# Designing a minibinder for an arginine-rich site on a PIN domain protein

A surface crowded with arginines posed a double problem. Each arginine ends in a positive group that seeks carboxylates or other hydrogen-bond acceptors, but its hydrocarbon stem also invites nonpolar packing. The site on this target, a PIN domain-containing protein from Actinomycetota, mixed arginines with alanines and a leucine across helix and loop. The binder was a helical minibinder of 85 residues.

Target sequence: MTAGPLLLYLDQNYLSGIAKGKPAFRELEPVLRAAVAAGAVAVPESAVHHAESAPRPDLGLLELLRELSGGLRLPDEPDAAGRAIVRRLQSTIAAEHPGRQARPGDRADLRALAVALPRCRLVTCDAFMADVVRRTRLDLRHRAELYTGRRADVHRLRERLAALAPESARW

Starting binder: MTFEEFLKKFDEAEENDEAKEIFYDLDEKIFDKIFDKFKLTPEEYEKNEAFQEFQKIREEFFAAESKEEMEKLFEAAIRLYEKYF

In silico complex, binder last:
């Protein structure tokens, strides 16, 4: 068990849900901010966040992320582990979903996972990619806990974050 | 892929990053075999002795800064695999 903060990768869907105040995300946000303020969790930025926010800066997602990150960043480029992750995920998608047409969101998700899975204990991503990661066991191999944008997963992340700062009174 | 094929690719790797990628491919194969042999579950796999031993080798391999260090760890991974399989 390490004493430092756990790293949490928040994808654009989570940032958007928080910014829009969607029901499950509204309940997540104060718990998340408390965990960050307590130093229990750190929320790094990535090159993917910057690329995905560039077309719509009016949505304020990068500003929200900067508030959470304090400027902490993941590496811009994957290392060997990240490149191996991308190869494994791409080959699994090709083998198991041969009719799937590559989409820009798929590339962004793969880039994000390449830097997040080796470094973050908590990782959010879309349901399709989470399924592929679980089928390859890359989450287990890299000791990453996956959360999708489904309401149940957002609540599960909230509970996980609340438990990280158990400053319950001894009283 | 066989260990001889992994060793050949590792020996042919000219850069440290390429050598590390070869090791990660081997490590993925080994992890899958450990998971299947010991019937590991997502909830308890981190407690498994074989997983822990390979995790330590992986961490040392990525911290290694020379091909000589990486080669010794590659061979240790093969010996550790033979211990369990």
């Amino acid at each position: 068990m390490t004493a430092g903060p756990l790293l949490l990768y928040l994808d654009q869907n989570y940032l958007s849900g928080i910014a829009k105040g969607k029901p499950a995300f509204r309940e997540l946000e104060p718990v998340l901010r408390a965990a960050v303020a307590a130093g229990a969790v750190a929320v790094p930025e990535s090159a993917v966040h910057h690329a995905e926010s560039a077309p719509r800066p009016d949505l304020g997602l990068l500003e929200l992320l900067r508030e959470l990150s304090g400027g902490l960043r993941l590496p811009d480029e994957p290392d060997a582990a990240g490149r191996a992750i991308v190869r494994r995920l791409q080959s699994t998608i090709a083998a198991e979903h041969p009719g799937r047409q590559a989409r820009p969101g798929d590339r962004a998700d793969l880039r994000a996972l390449a830097v997040a899975l080796p470094r973050c204990r908590l990782v959010t991503c879309d349901a399709f990619m989470a399924d592929v990661v679980r089928r390859t066991r890359l989450d287990l191999r890299h000791r990453a806990e996956l959360y999708t944008g489904r309401r149940a997963d957002v609540h599960r992340l909230r509970e996980r974050l609340a438990a990280l700062a158990p400053e319950s009174a001894r009283w | 892929m066989t260990f001889e094929e992994f060793l050949k690719k590792f020996d042919e790797a000219e850069e440290n990053d390429e050598a590390k990628e070869i090791f990660y491919d081997l490590d993925e194969k080994i992890f899958d075999k450990i998971f299947d042999k010991f019937k590991l579950t997502p909830e308890e796999y981190e407690k498994n002795e074989a997983f822990q031993e390979f995790q330590k080798i992986r961490e040392e391999f990525f911290a290694a800064e020379s091909k000589e260090e990486m080669e010794k760890l590659f061979e240790a991974a093969i010996r550790l695999y033979e211990k369990y399989f």

All structures, gains, losses and ties described here were computed rather than measured.

In the starting model, acidic residues along binder helix 2 paired with target R83, R87, R88, R137 and R141. Binder helices 3 and 4 met the target stretch from L140 to R143. Each variant was built on the best design so far.

## 1. D27V + F54L

Carrying D27V + F54L, the binder was predicted to bind far better than the starting design. In helix 2, D27 had formed a salt bridge with target R141, whereas valine made no lasting contact. Position 54, in helix 4, had no stable contact before or after.

Target R141 changed partners, trading its salt bridge with binder E28 for one with D32, packing against F35 and gaining a backbone hydrogen bond with E28. This rearrangement may have suited it better, though neither change was tested alone. Both were kept.

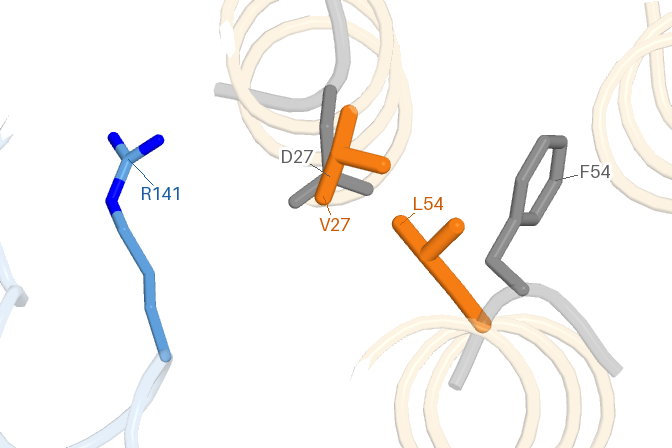
D27V + F54L with target R141, showing old side chains in gray, new ones in orange and the target in blue. Only one of the repeated predictions is pictured each time, with dashes for its possible hydrogen bonds; the text follows the consensus of the predictions, so the two can differ.

## 2. K56D

The K56D variant, set against the best design so far, was an about equivalent binder in the model. The helix 4 lysine had no persistent contact, while aspartate formed a salt bridge with target R143. Binder E46 lost its own bridge to that arginine, so the effects may have cancelled. The change was dropped.

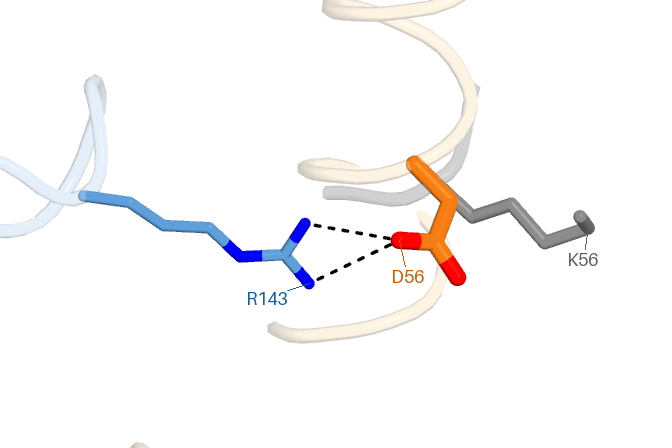
K56D with target R143.

## 3. F35M + R58L

The F35M + R58L variant was predicted to engage the target far less strongly than the best design so far. In helix 2, F35 had rested against target R137, L140 and R141. In helix 4, R58 had hydrogen-bonded to the backbone of target R141 and leaned on H142.

The variant could not be placed reliably, so its contacts were unknown. Losing the aromatic ring, the hydrogen-bond donor or both may have been responsible. Neither change was kept.

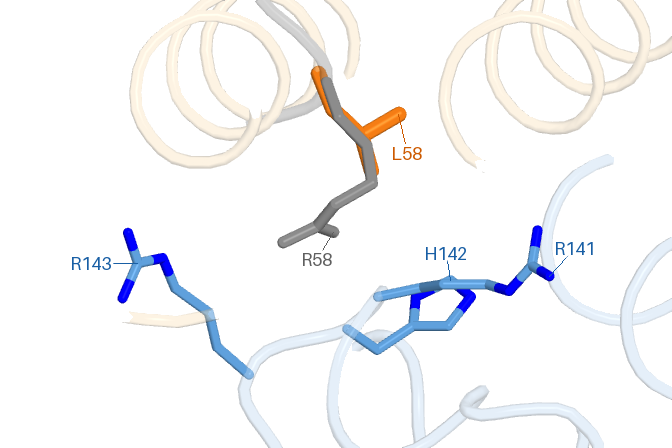
R58L laid onto the earlier design's pose, with target R141, H142 and R143.

## 4. Q55V

Introducing Q55V brought an improvement in predicted binding. This helix 4 glutamine had hydrogen-bonded to the backbone of target L140 and R141 and packed against R143. Valine retained only the packing, but binder E59 now also lay against R143, P42 met target L140, and R58 hydrogen-bonded to target H142. A compact nonpolar side chain may have let its neighbors settle more favorably. Q55V was carried forward.

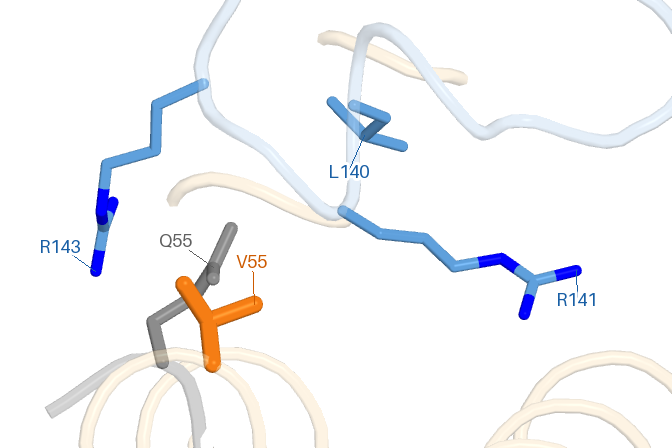
Q55V with target L140, R141 and R143.

## 5. Y24F + K56D

For Y24F + K56D, computed binding was greatly weakened relative to the best design so far. In helix 2, phenylalanine covered target A80 and A81 as tyrosine had. Aspartate 56 replaced a glancing contact with target R143 by a salt bridge. Binder E28 gained a bridge to target R141 but stopped packing against R88, and binder E59 lost its packing on R143. This pair alone could not show which change was costly, and both were discarded.

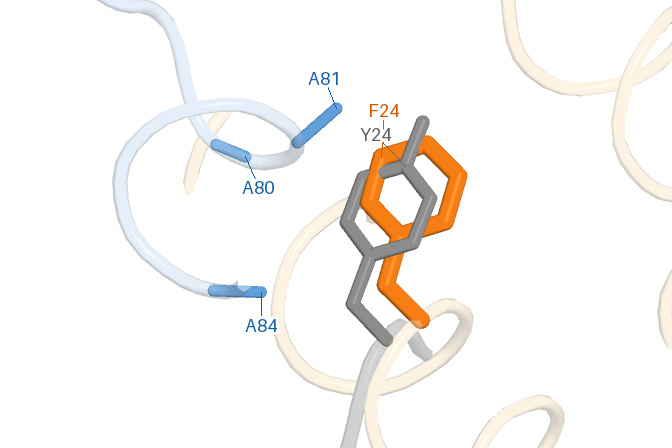
Y24F with target A80, A81 and A84.

## 6. S66T + L80W

In the S66T + L80W variant, the binder's modelled hold on the target was much weaker. Neither loop position 66 nor position 80 in helix 5 made a sustained target contact, before or after. Elsewhere, binder E46 and Q52 gained contacts with target L140 and R143, while E28 lost packing on target R88. These shifts did not readily explain the drop, although the bulky tryptophan may have disturbed the binder's own helix packing. The pair was set aside.

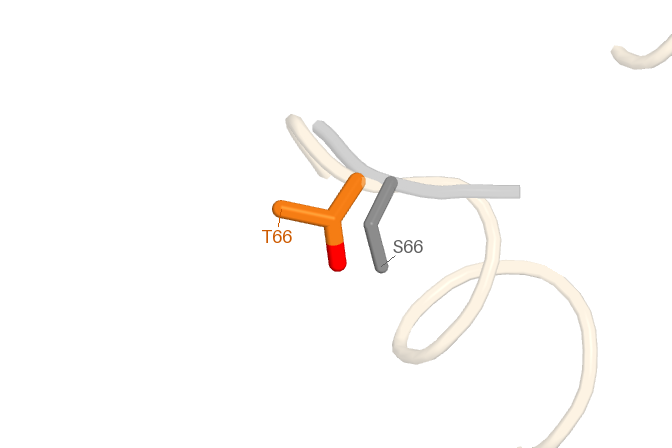
S66T, with no target residue close enough to be drawn.

## 7. Y24F

Carrying Y24F alone, the binder was predicted to bind far worse than the best design so far. The ring still sat on target A80 and A81. As in variant 5, binder E28 shifted its packing away from target R88 and bridged to R141, and E59 no longer lay against target R143. Removing the hydroxyl was therefore enough for a large loss, even though no hydrogen bond from it to the target was seen. Tyrosine stayed.

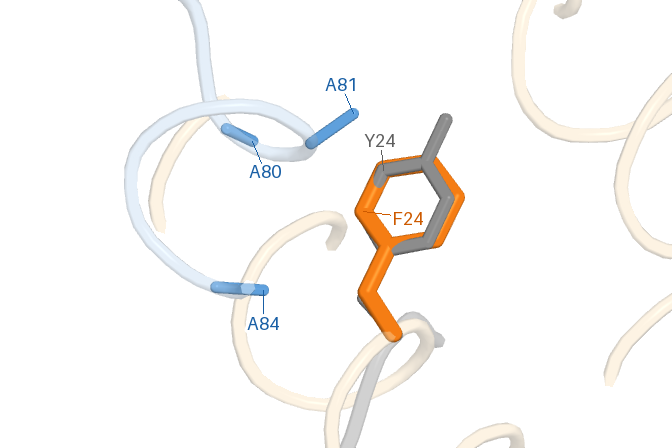
Y24F beside target A80, A81 and A84.

## 8. K20G + R58Q

The K20G + R58Q variant, set against the best design so far, was a far stronger binder in the prediction. Position 20, in helix 2, only grazed target A80 with either residue. At position 58, glutamine preserved the hydrogen bond to the backbone of target R141 while giving up arginine's contacts with H142.

Each change removed a positive charge facing an arginine-rich surface, so reduced repulsion was a plausible cause, but their contributions could not be separated. Both were carried forward.

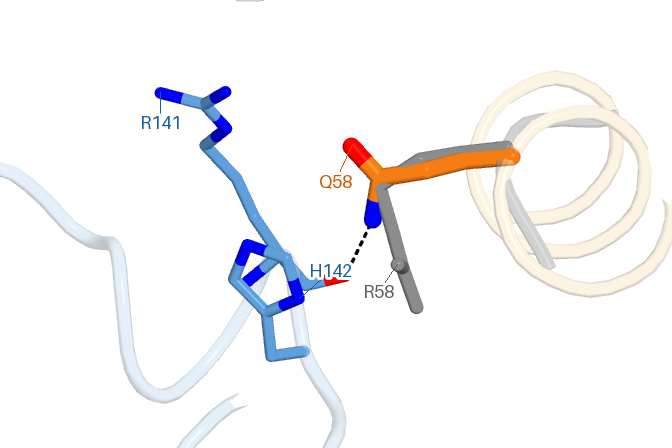
R58Q with target R141 and H142.

## 9. E21V + P42A

The E21V + P42A variant was computed to engage the target less strongly than the best design so far. In helix 2, E21 had packed against target A80 and formed salt bridges with R83 and R87, whereas valine merely brushed A80 and R83. In helix 3, alanine preserved proline's contact with target L140. The lost salt bridges seemed the likelier cause, though this was not isolated. Neither change was retained.

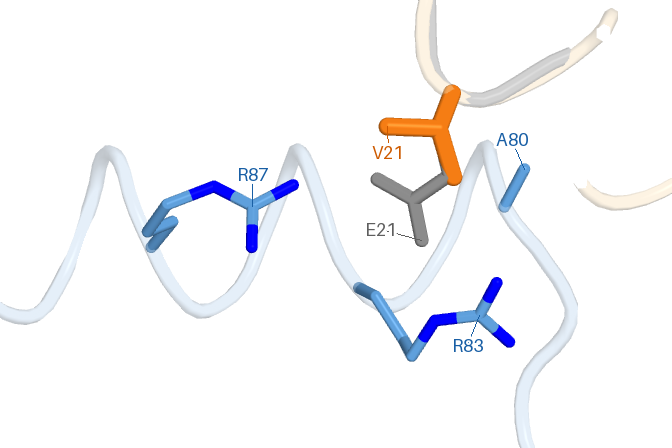
E21V with target A80, R83 and R87.

## 10. Y24F

Introducing Y24F, now alongside G20 and Q58, gave a decline in predicted binding. Both rings packed against target A80 and A81, and nothing shifted elsewhere, so the contacts offered no explanation. The preference for tyrosine persisted without the rearrangement seen in variant 7, and the change was rejected.

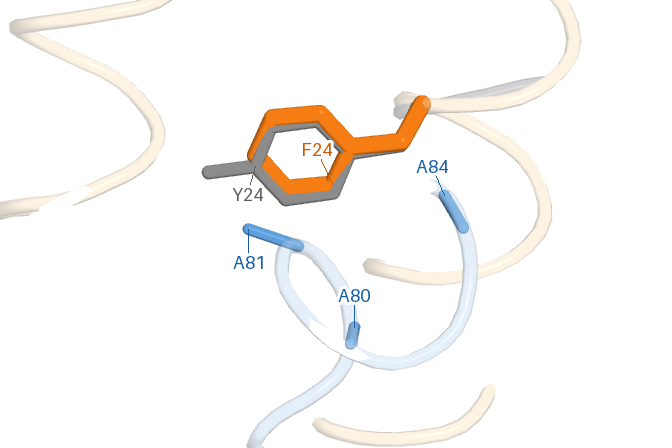
Y24F facing target A80, A81 and A84.

## 11. Y24F + N48D

For Y24F + N48D, modelled binding was greatly weakened relative to the best design so far. The ring remained on target A80 and A81, and binder loop residue 48 had no regular target contact in either form. The loss exceeded that from Y24F alone, suggesting an added cost from N48D that the contacts did not explain. Both changes were dropped.

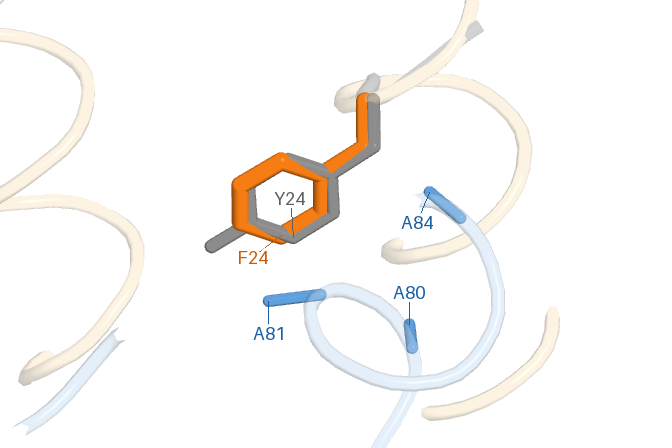
Y24F near target A80, A81 and A84.

## 12. K56D + E65Q

In the K56D + E65Q variant, the binder's predicted hold was essentially unchanged. Aspartate formed a salt bridge with target R143, which lysine had only skimmed, and binder F51 and V55 gained packing on target R141. Loop position 65 made no lasting contact either way. The added contacts brought no clear benefit, and the pair was not adopted.

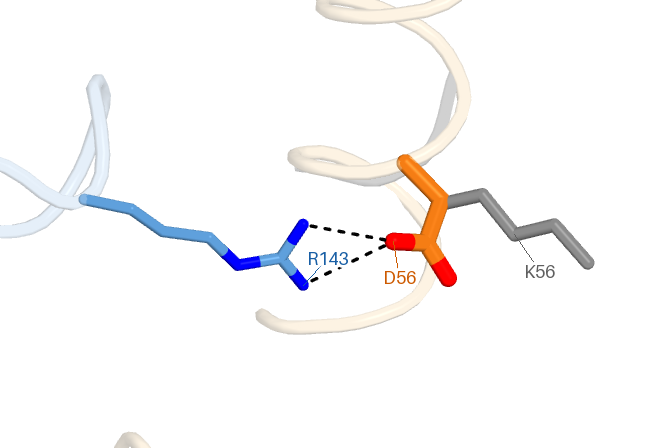
K56D beside target R143.

## 13. E46K

Carrying E46K, the binder was expected to bind much like the best design so far. This helix 3 glutamate no longer had a steady target partner, and lysine just reached target L140. Binder F51 gained packing on target R141. The position was probably peripheral enough to tolerate a charge reversal, and E46 was left in place.

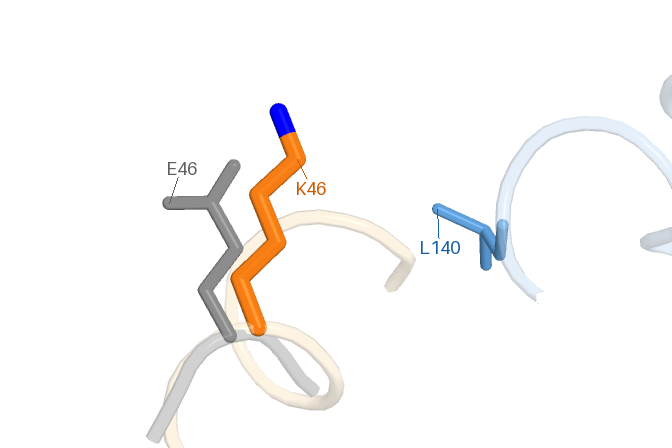
E46K with target L140.

## 14. K56D

The K56D variant, set against the best design so far, was again about equivalent in predicted binding. A passing contact with target R143 became a salt bridge, and binder V55 gained packing on target R141. Binder E59 already paired with R143, so another carboxylate may have added little after the cost of shedding water. The change was not kept.

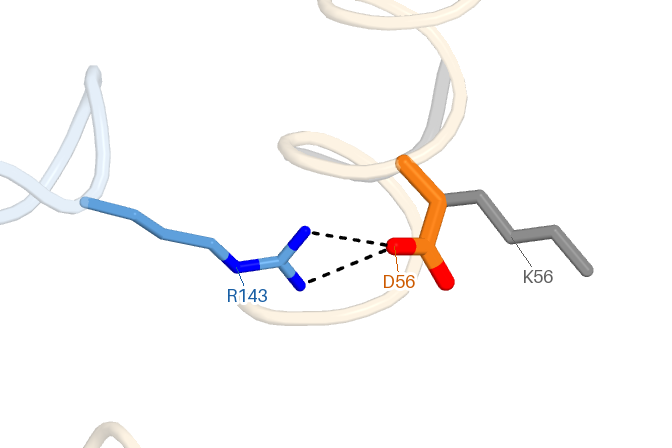
K56D near target R143.

## 15. Y24F + D25A

The Y24F + D25A variant was predicted to engage the target less strongly than the best design so far. Phenylalanine stayed on target A80 and A81, while alanine removed the salt bridge between D25, in helix 2, and target R87. Binder E59 also lost packing on target R143. Y24F alone had caused a similar decline, so the value of the D25 bridge remained unresolved. Neither change was kept.

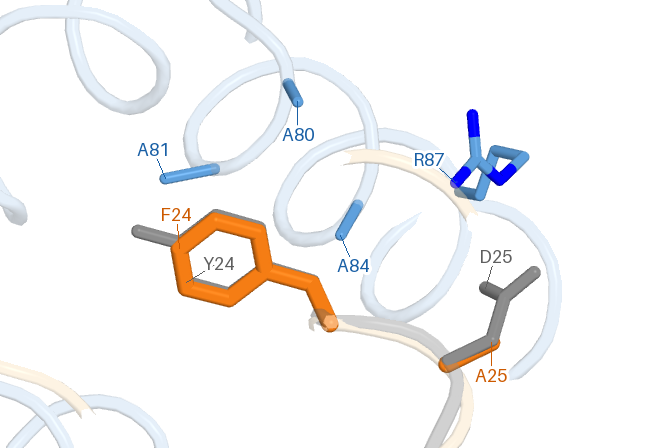
Y24F + D25A with target A80, A81, A84 and R87.

## The final design and what the target favored

Variant 8 was the best overall. It carried K20G + D27V + F54L + Q55V + R58Q, had a confidently modelled interface and was predicted to bind far better than the start.

Final binder: MTFEEFLKKFDEAEENDEAGEIFYDLVEKIFDKIFDKFKLTPEEYEKNEAFQELVKIQEEFFAAESKEEMEKLFEAAIRLYEKYF

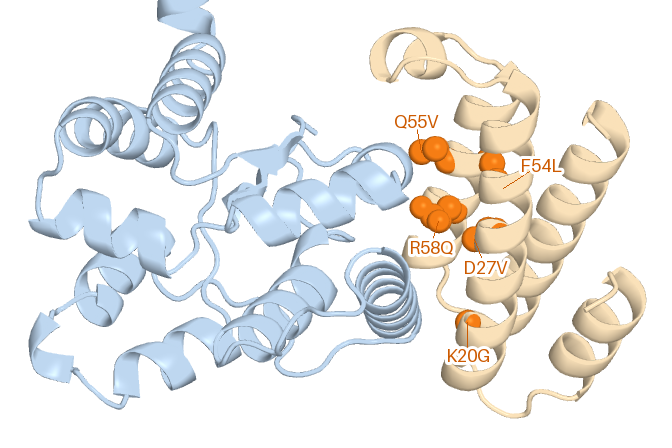
The final complex, with the target in pale blue, the binder in pale orange and side chains that differ from the start as orange spheres.

The predictions favored an acidic face on binder helix 2, with D17, E21, D25, E28 and D32 pairing with target R83, R87 and R88. Tyrosine was consistently preferred to phenylalanine at binder position 24, over target A80 and A81. Nonpolar binder residues F31, F35, P42 and F51 covered target R137, L140 and R141, while F62 lay against target A81, P118 and R119. Many of these positions were never varied.

On helix 4, the predictions favored compact valine at 55 against target R143. As parts of paired changes, they also favored a neutral hydrogen-bond donor at 58, glycine at 20, valine at 27 and leucine at 54.

They disfavored removing the Y24 hydroxyl, as well as the pairs that stripped the charge from E21, replaced both the F35 ring and the donor at 58, or put tryptophan at binder position 80. Extra negative charge was not rewarded automatically: aspartate at 56 gave no clear predicted gain beside an arginine that already had a partner.